# A nanobody against a carrier domain-containing protein

The starting design is a nanobody that sits mainly against the helices of its target, a carrier domain-containing protein.

Target sequence: MSTADARARMAELVRNTVAEILPGVPRSAMTGDRHPKDLGADSVDRVEIILALIDRVGVREPMAAFSELPDLDALVDFLLSKEKEGAGHAVRH

Starting nanobody: QVQLQESGGGLVQAGGSLRLSCAASGNIFSTDLMGWYRQAPGKEREFVAAINSNGRKKYADSVKGRFTISRDNAKNTVYLQMNSLKPEDTAVYYCASDTFSYWGQGTQVTVSS

A model of the two together, with the target as the first chain:
């Protein structure tokens, strides 16, 4: 799988996860420069998004590591980097 | 210095109930999101429940319908009512605050069959 294909897969996974938790937000509004709070997510919605992504991607990161990510592009890049590092480690928070 | 203090753990028979409390104090504390994790011996910490200042809640699937999280903002305290306890609920329960960056010392819950 190419790097561009892997990123596209991850971006789709992130957008699908956000759409499941925030069903009133159209996919066209989920641009990479948006933070989930800009899409109307409250603190519980953000926990739900993070927990779902940790489970679906299989990454081992504490929830605090996600709190400083500024937008969906950063979230996608963070998950890609940790997925590539995370062989043999699976952590749920 | 501990800013979160858990209490209410103990030994209980399967089917029983316990109520955990977490009192928050100290200089640095966020009250928007508070919650509970647990860690059984030899296992990873797992999310149990969270509640925000608006009263919205999230539960792990394994505890839905059995556990209830609540909070008293005036006392900076969060509660976990645990009903219908099972042996697999045996763990150290940790209170956590805001993005789960601050942790208590934990309280042991042991559920015997």
């Amino acid at each position: 799988m190419s790097t561009a294909d892997a990123r596209a897969r991850m971006a789709e996974l992130v957008r699908n996860t956000v759409a499941e938790i925030l069903p009133g937000v159209p996919r066209s509004a989920m641009t990479g420069d948006r933070h989930p709070k800009d899409l109307g997510a409250d603190s519980v919605d953000r926990v739900e998004i993070i927990l779902a992504l940790i489970d679906r991607v299989g990454v081992r990161e504490p929830m605090a590591a996600f709190s400083e990510l500024p937008d969906l592009d950063a979230l996608v890049d963070f998950l890609l980097s940790k997925e590539k590092e995370g062989a043999g480690h699976a952590v749920r928070h | 210095q501990v800013q979160l203090q858990e209490s209410g753990g103990g030994l209980v028979q399967a089917g029983g109930s316990l109520r955990l409390s977490c009192a928050a104090s100290g200089n640095i504390f966020s009250t928007d999101l508070m919650g509970w994790y647990r860690q059984a011996p030899g296992k990873e910490r797992e999310f149990v429940a969270a509640i925000n200042s608006n009263g919205r809640k999230k539960y792990a699937d394994s505890v839905k319908g059995r556990f209830t999280i609540s909070r008293d903002n005036a006392k900076n305290t969060v509660y976990l009512q645990m009903n219908s306890l099972k042996p697999e609920d045996t763990a150290v329960y940790y209170c956590a605050s805001d993005t789960f960056s601050y942790w208590g010392q934990g309280t042991q819950v042991t559920v015997s069959s």

Numbering runs sequentially along each chain, not by an antibody scheme. All structures and binding outcomes here are computed, not measured.

In the binder's CDR1, D32 hydrogen-bonds to target S43 and L33 rests on target V47. In CDR2, N52 meets target S43 and V44, R56 forms salt bridges with target D42 and D45, and K58 lies along target E48 and L51. In CDR3, T99 touches target S67 and F100 covers target M63. From the framework, Y37 meets target M63, F47 meets target V47 and L51, and E44 pairs with target R60.

Each step mutates the binder, starting from the best design so far.

## CDR3 and the target's acidic patch

Is the T99N variant a stronger binder than the starting design? Yes, it is predicted to be stronger, and it carries forward. Asparagine touches target S67 as threonine does, while binder E44 settles closer against target R60. These small differences do not clearly explain the gain.

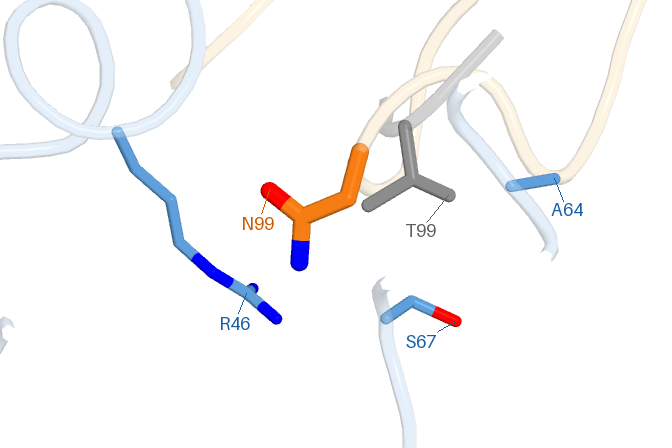
T99N near target R46, A64 and S67, with the old side chain gray, the new one orange and target residues blue. Here and below, any dashes link polar atoms that lie close in one sampled model; the text goes by what most predictions agree on, which may be fewer bonds.

Would R56K/K58H/N99L strengthen the grip on the target? Yes, modelled binding strengthens, and all three mutations stay. K56 preserves the salt bridges to target D42 and D45, while H58 keeps target E48 but loses L51. Binder E44 gives up its added contact. Leucine at 99 reaches beyond target S67 to the hydrophobic I50 and M63, a plausible benefit, though no mutation is tested alone.

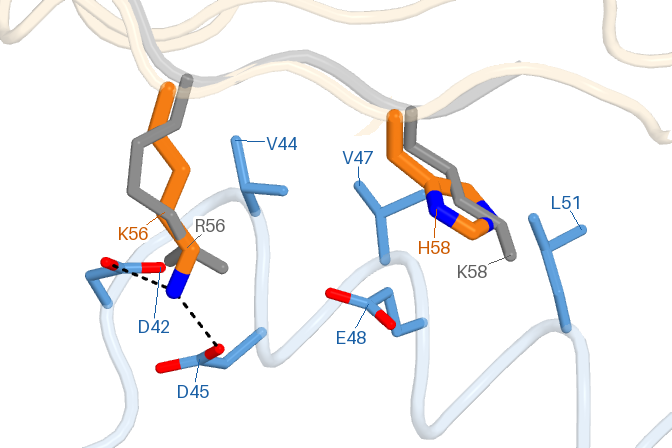
R56K and K58H with target D42, D45, E48 and L51.

## The loops facing target S43, V44 and M63

Is it true that D32N/I51L/F100T binds about as well as the best design so far? No, it is predicted to bind far worse. With no reliable pose, its new contacts are unknown. It removes the charge from the partner of target S43 and the aromatic ring from target M63, and alters CDR2's I51, which only grazes target V44.

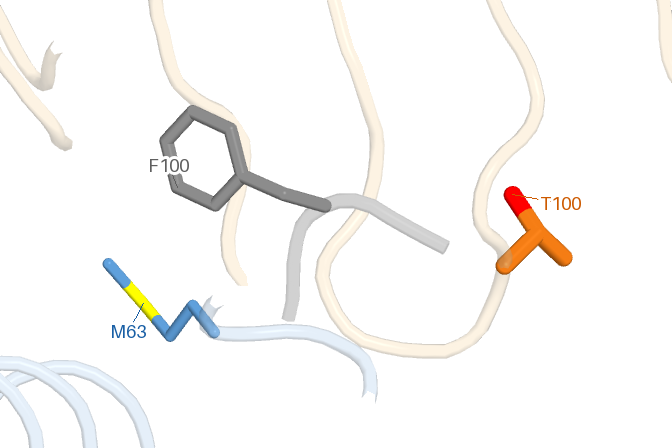
F100T beside target M63, overlaid on the earlier design's pose.

Is N52M/H58G/F100W a stronger binder than the best design so far? No, the prediction is far weaker, and the binder has no dependable placement. Methionine replaces a small polar group beside target V44, glycine removes the side chain against target E48, and tryptophan enlarges the ring at target M63. Their effects cannot be separated.

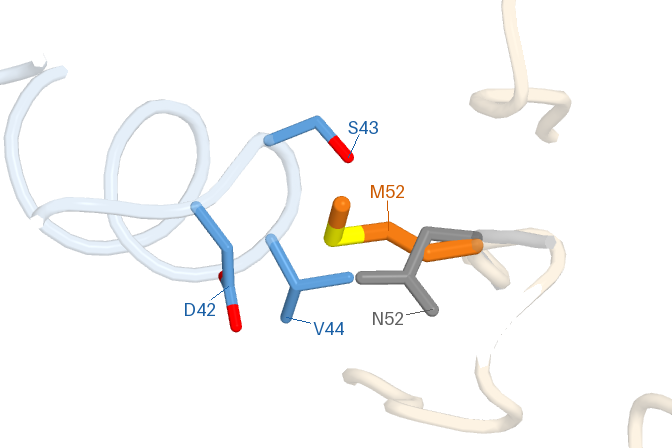
N52M near target D42, S43 and V44, overlaid on the earlier design's pose.

Would D32T/I51F/L99G tighten the binder's hold? No, the computed hold weakens, and the binder sits differently. T32 loses the hydrogen bond to target S43, G99 gives up leucine's hydrophobic contacts, and F51 merely brushes target P23. The shorter side chains may leave too little to anchor the original pose.

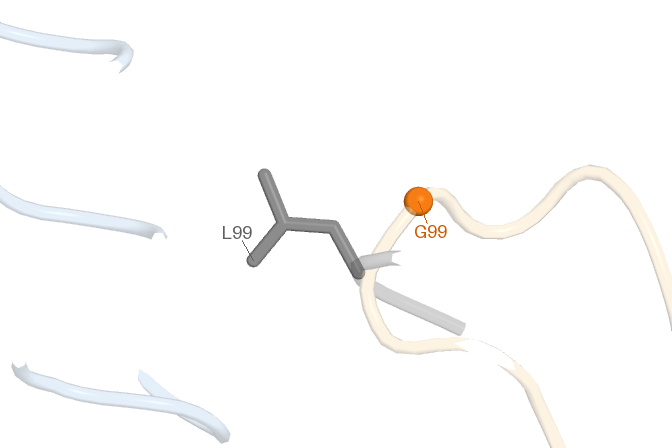
L99G, with the old binder overlaid on the new pose and no target residue near enough to draw.

True or false: do L99R and the best design so far bind about equally? False; the variant is predicted to bind worse. Arginine keeps target S67, loses I50 and M63, and brings positive charge near target R46. Repulsion and lost hydrophobic contact probably outweigh the gains elsewhere, where binder N52 hydrogen-bonds to target S43 and binder F100 meets target V47.

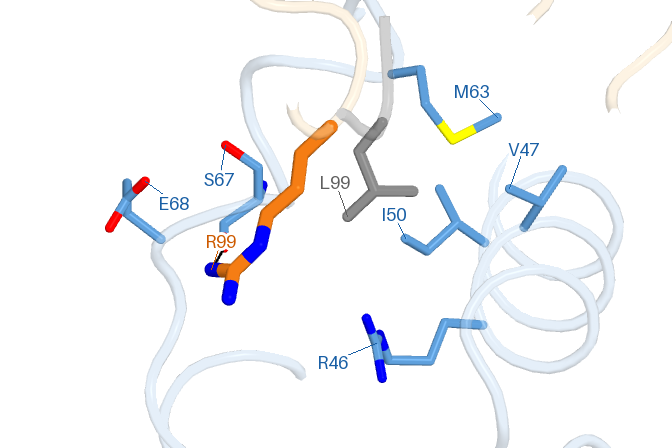
L99R among target R46, I50, M63 and S67.

Does D32H/I51H/F100Y make a stronger binder than the best design so far? No, it is expected to be far weaker, and no convincing complex emerges. Histidines replace the acid facing target S43 and the hydrophobic I51, while the ring at target M63 gains a hydroxyl. Any of these could be responsible.

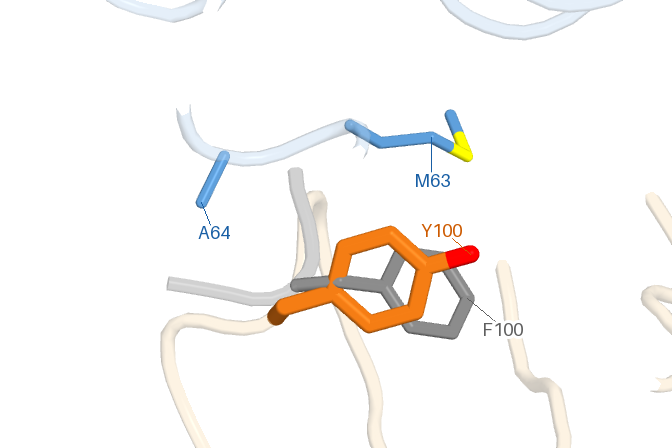
F100Y beside target M63 and A64.

Would I51F/N52M/L99S improve the grip? No, the predicted grip is far weaker, and the pose is uncertain. CDR2 gains bulk near target V44, while small, polar serine is unlikely to replace leucine against target I50 and M63.

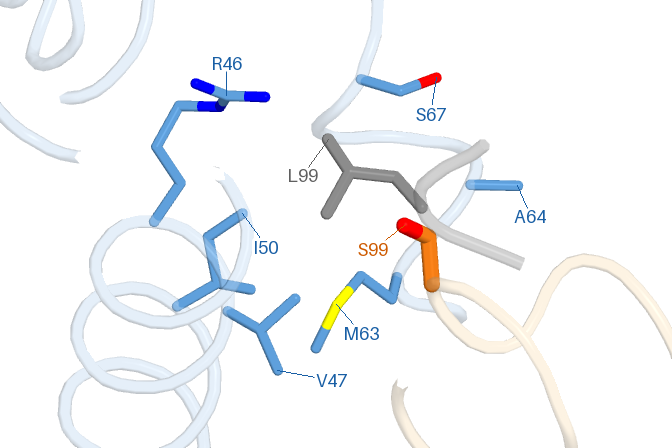
L99S near target V47, I50, M63 and S67.

Is it true that D32I/L33E/S101R leaves binding about the same? No, modelled binding is far worse, with no trustworthy pose. Isoleucine's side chain cannot hydrogen-bond to target S43, and glutamate puts charge where leucine meets target V47. These CDR1 mutations could mask any effect of arginine at CDR3's 101, where serine skims target A64 and S67.

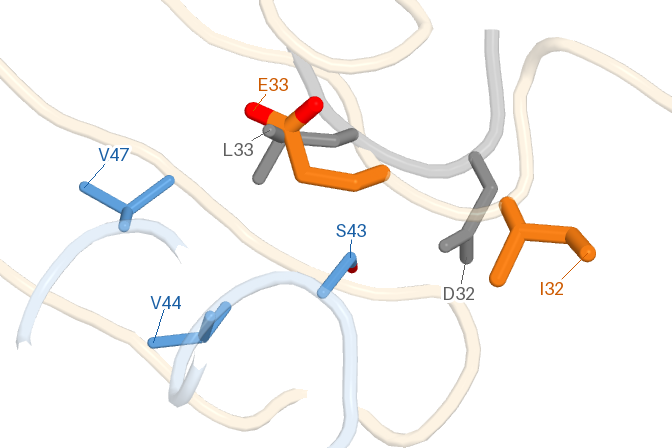
L33E and D32I facing target S43, V44 and V47.

Is D32G/N52Y/F100Y a stronger binder than the best design so far? No, it is computed to be far weaker and finds no clear position. Glycine removes the side chain bonded to target S43, and tyrosines may fit poorly beside target V44 or M63, but the cause is unresolved.

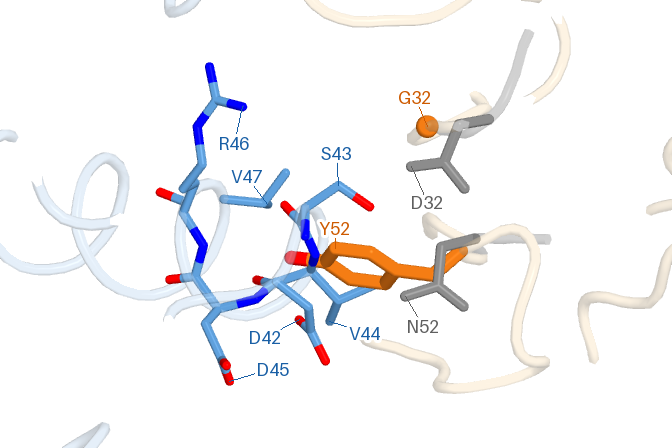
N52Y and D32G near target D42, S43 and V44, overlaid on the earlier design's pose.

## CDR3 along target M63 to E68

Would K57V/F100W/S101K strengthen the binder's grip? Yes, predicted binding strengthens, and this becomes the best design so far. V57 in CDR2 only brushes target V44, as lysine does, and W100 still covers target M63. K101 reaches further than serine, lying against target A64 and S67 and forming a salt bridge with E68. Binder L99 also gains a backbone-to-backbone hydrogen bond with target A64. These new links may explain the gain, though credit belongs to the set.

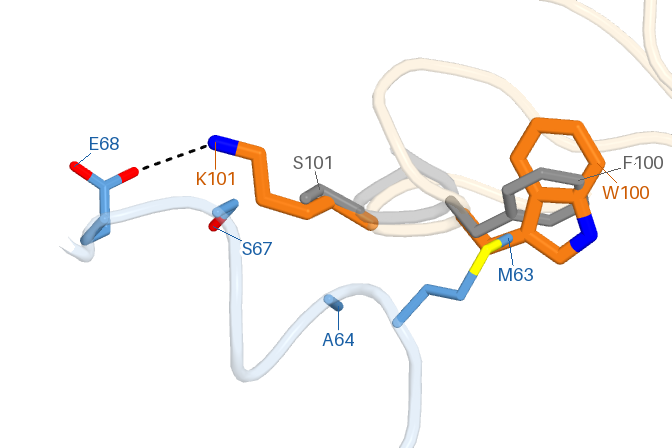
F100W and S101K with target M63, A64, S67 and E68.

True or false: does L99G bind about as well as this new design? False; it is predicted to bind far worse. Glycine loses target I50, S67 and the backbone bond to A64, only skimming M63 and A64. Binder K101 also slips off target A64, suggesting that leucine helps seat the whole loop.

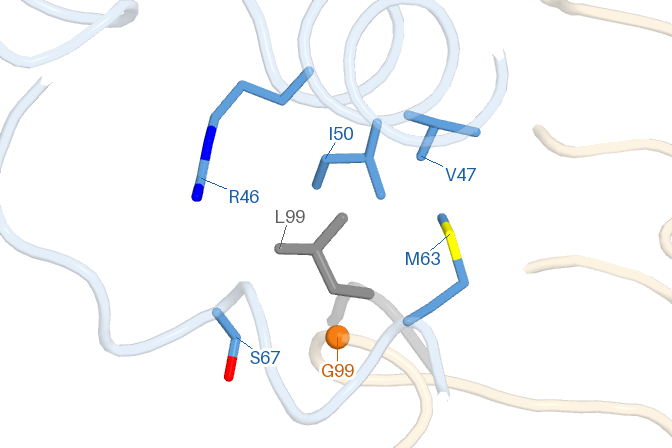
L99G near target V47, I50, M63 and S67.

Is K56Y/L99W/K101V a stronger binder than the best design so far? No, the modelled variant is far weaker and lacks a credible pose. It removes the positive charges paired with target D42, D45 and E68, a likely cost. Whether tryptophan could fit at 99 remains open.

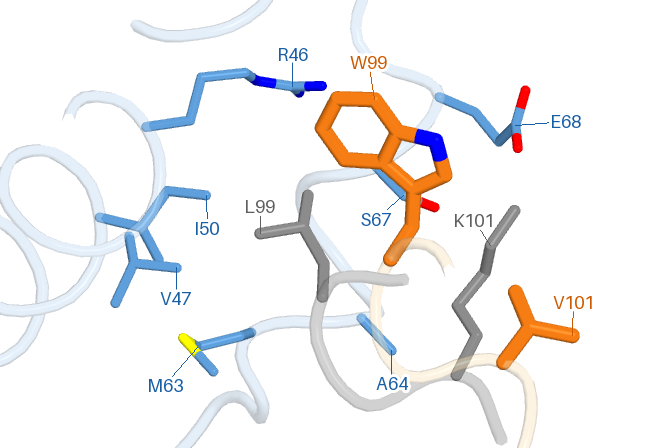
L99W and K101V near target I50, A64, S67 and E68, overlaid on the earlier design's pose.

Would L99R strengthen the grip now that K101 is present? No, the predicted grip weakens greatly, and the pose shifts. Arginine keeps target S67 but loses I50 and the backbone bond. It pairs with target E68 while binder K101 loses both E68 and A64, so it appears to displace a salt bridge rather than add one.

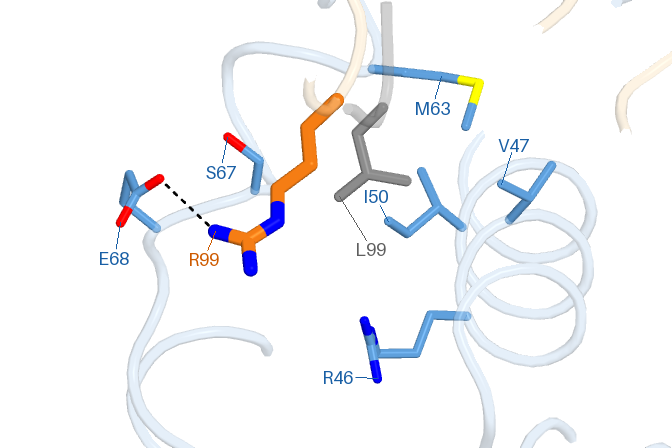
L99R with target R46, I50, S67 and E68.

## The surface around target V47 and I50

Is it true that L33M/H58G/W100Y binds about as well as the best design so far? No, computed binding is far worse, and the placement is unreliable. The mutations change the side chains against target V47 and M63 and remove the one against target E48. Two look conservative, but the blame cannot be divided.

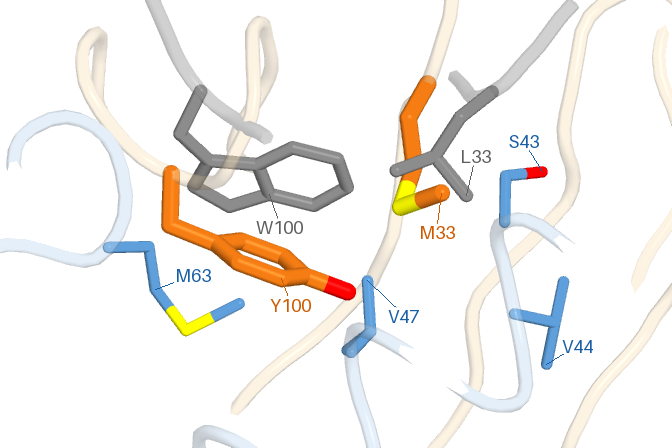
L33M and W100Y near target S43, V47 and M63.

Is L33E/I51P/L99F a stronger binder than the best design so far? No, it is predicted to be far weaker, without a settled pose. Glutamate again faces hydrophobic target V47, and proline may distort the start of CDR2. Either could obscure the effect of replacing leucine with a ring beside target I50.

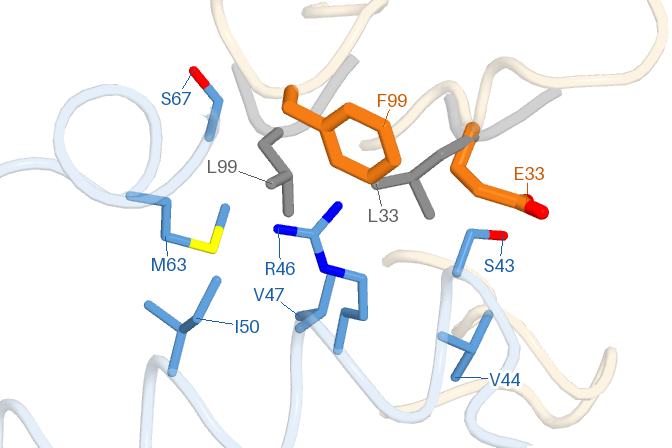
L99F and L33E near target S43, V47 and I50, overlaid on the earlier design's pose.

Would L99I firm up the grip? No, the modelled grip is far weaker. Isoleucine keeps target S67 but loses I50 and the backbone bond to A64, and binder K101 leaves target A64 too. Isoleucine is as hydrophobic as leucine but branches nearer the backbone, so shape seems to matter here.

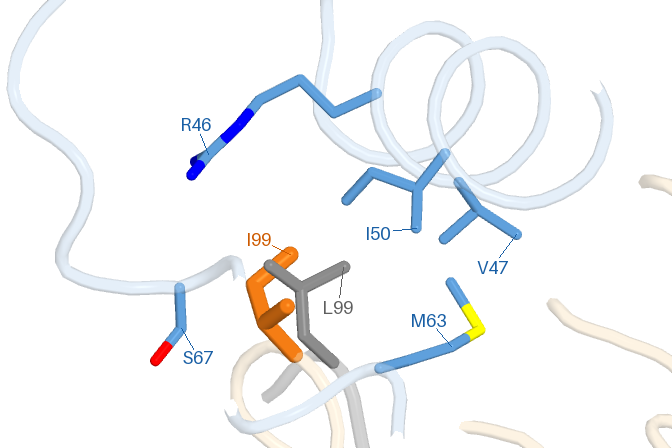
L99I among target V47, I50, M63 and S67.

True or false: do D32E/I51V/L99F and the best design so far bind about equally? False; the variant is predicted to bind better, and it is kept. E32 preserves the hydrogen bond to target S43, and V51 still only grazes target V44. F99 retains target I50, S67 and the backbone bond while spreading onto target S43, R46 and V47. Binder K101 also lies closer against target E68. The ring's wider coverage is a plausible cause, though it is not isolated.

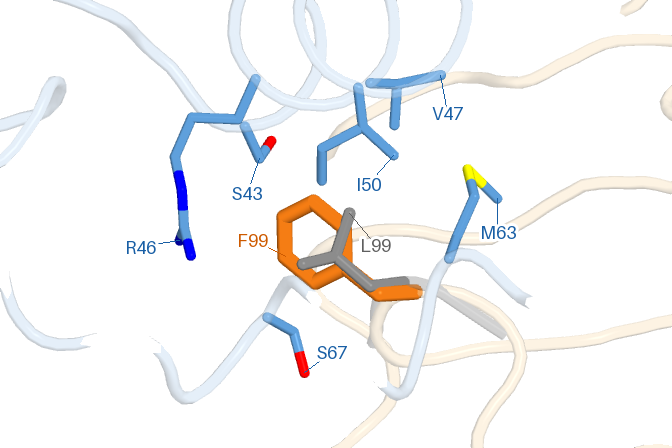
L99F among target S43, R46, V47, I50 and S67.

## The whole interface

The best design overall carries D32E/I51V/R56K/K57V/K58H/T99F/F100W/S101K. It is predicted to bind far better than the start, with a confidently modelled interface.

Final nanobody: QVQLQESGGGLVQAGGSLRLSCAASGNIFSTELMGWYRQAPGKEREFVAAVNSNGKVHYADSVKGRFTISRDNAKNTVYLQMNSLKPEDTAVYYCASDFWKYWGQGTQVTVSS

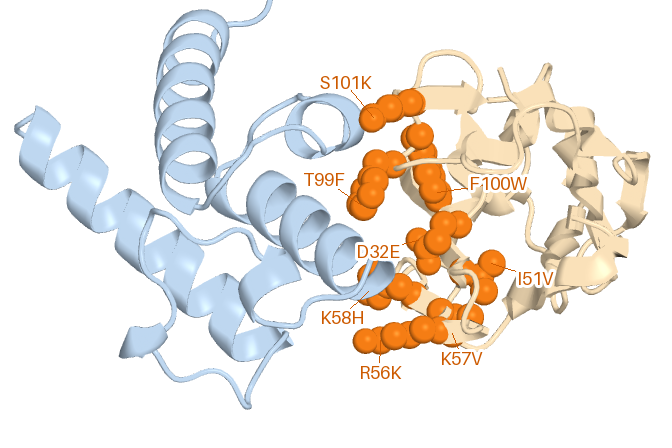
The final complex, with the target pale blue, the binder pale orange and side chains that differ from the start as orange spheres.

The predictions favor a hydrophobic center flanked by matched charges. Binder position 99 does best with phenylalanine or leucine reaching target I50, with its backbone bonded to target A64. Glycine, arginine and isoleucine there each weaken predicted binding on their own.

The other preferences are less certain, resting on combined mutations or unchanged contacts. The favored designs keep binder L33 and F47 against target V47, and phenylalanine or tryptophan at 100 over target M63. They have an acid at 32 for target S43, asparagine at 52 beside target V44, and histidine at 58 against target E48. Positive side chains at 56 and 101 meet target D42, D45 and E68, while binder E44 pairs with target R60.

The predictions argue against removing these charges, placing a charge at 33 or 99, or cutting a contacting side chain down to glycine.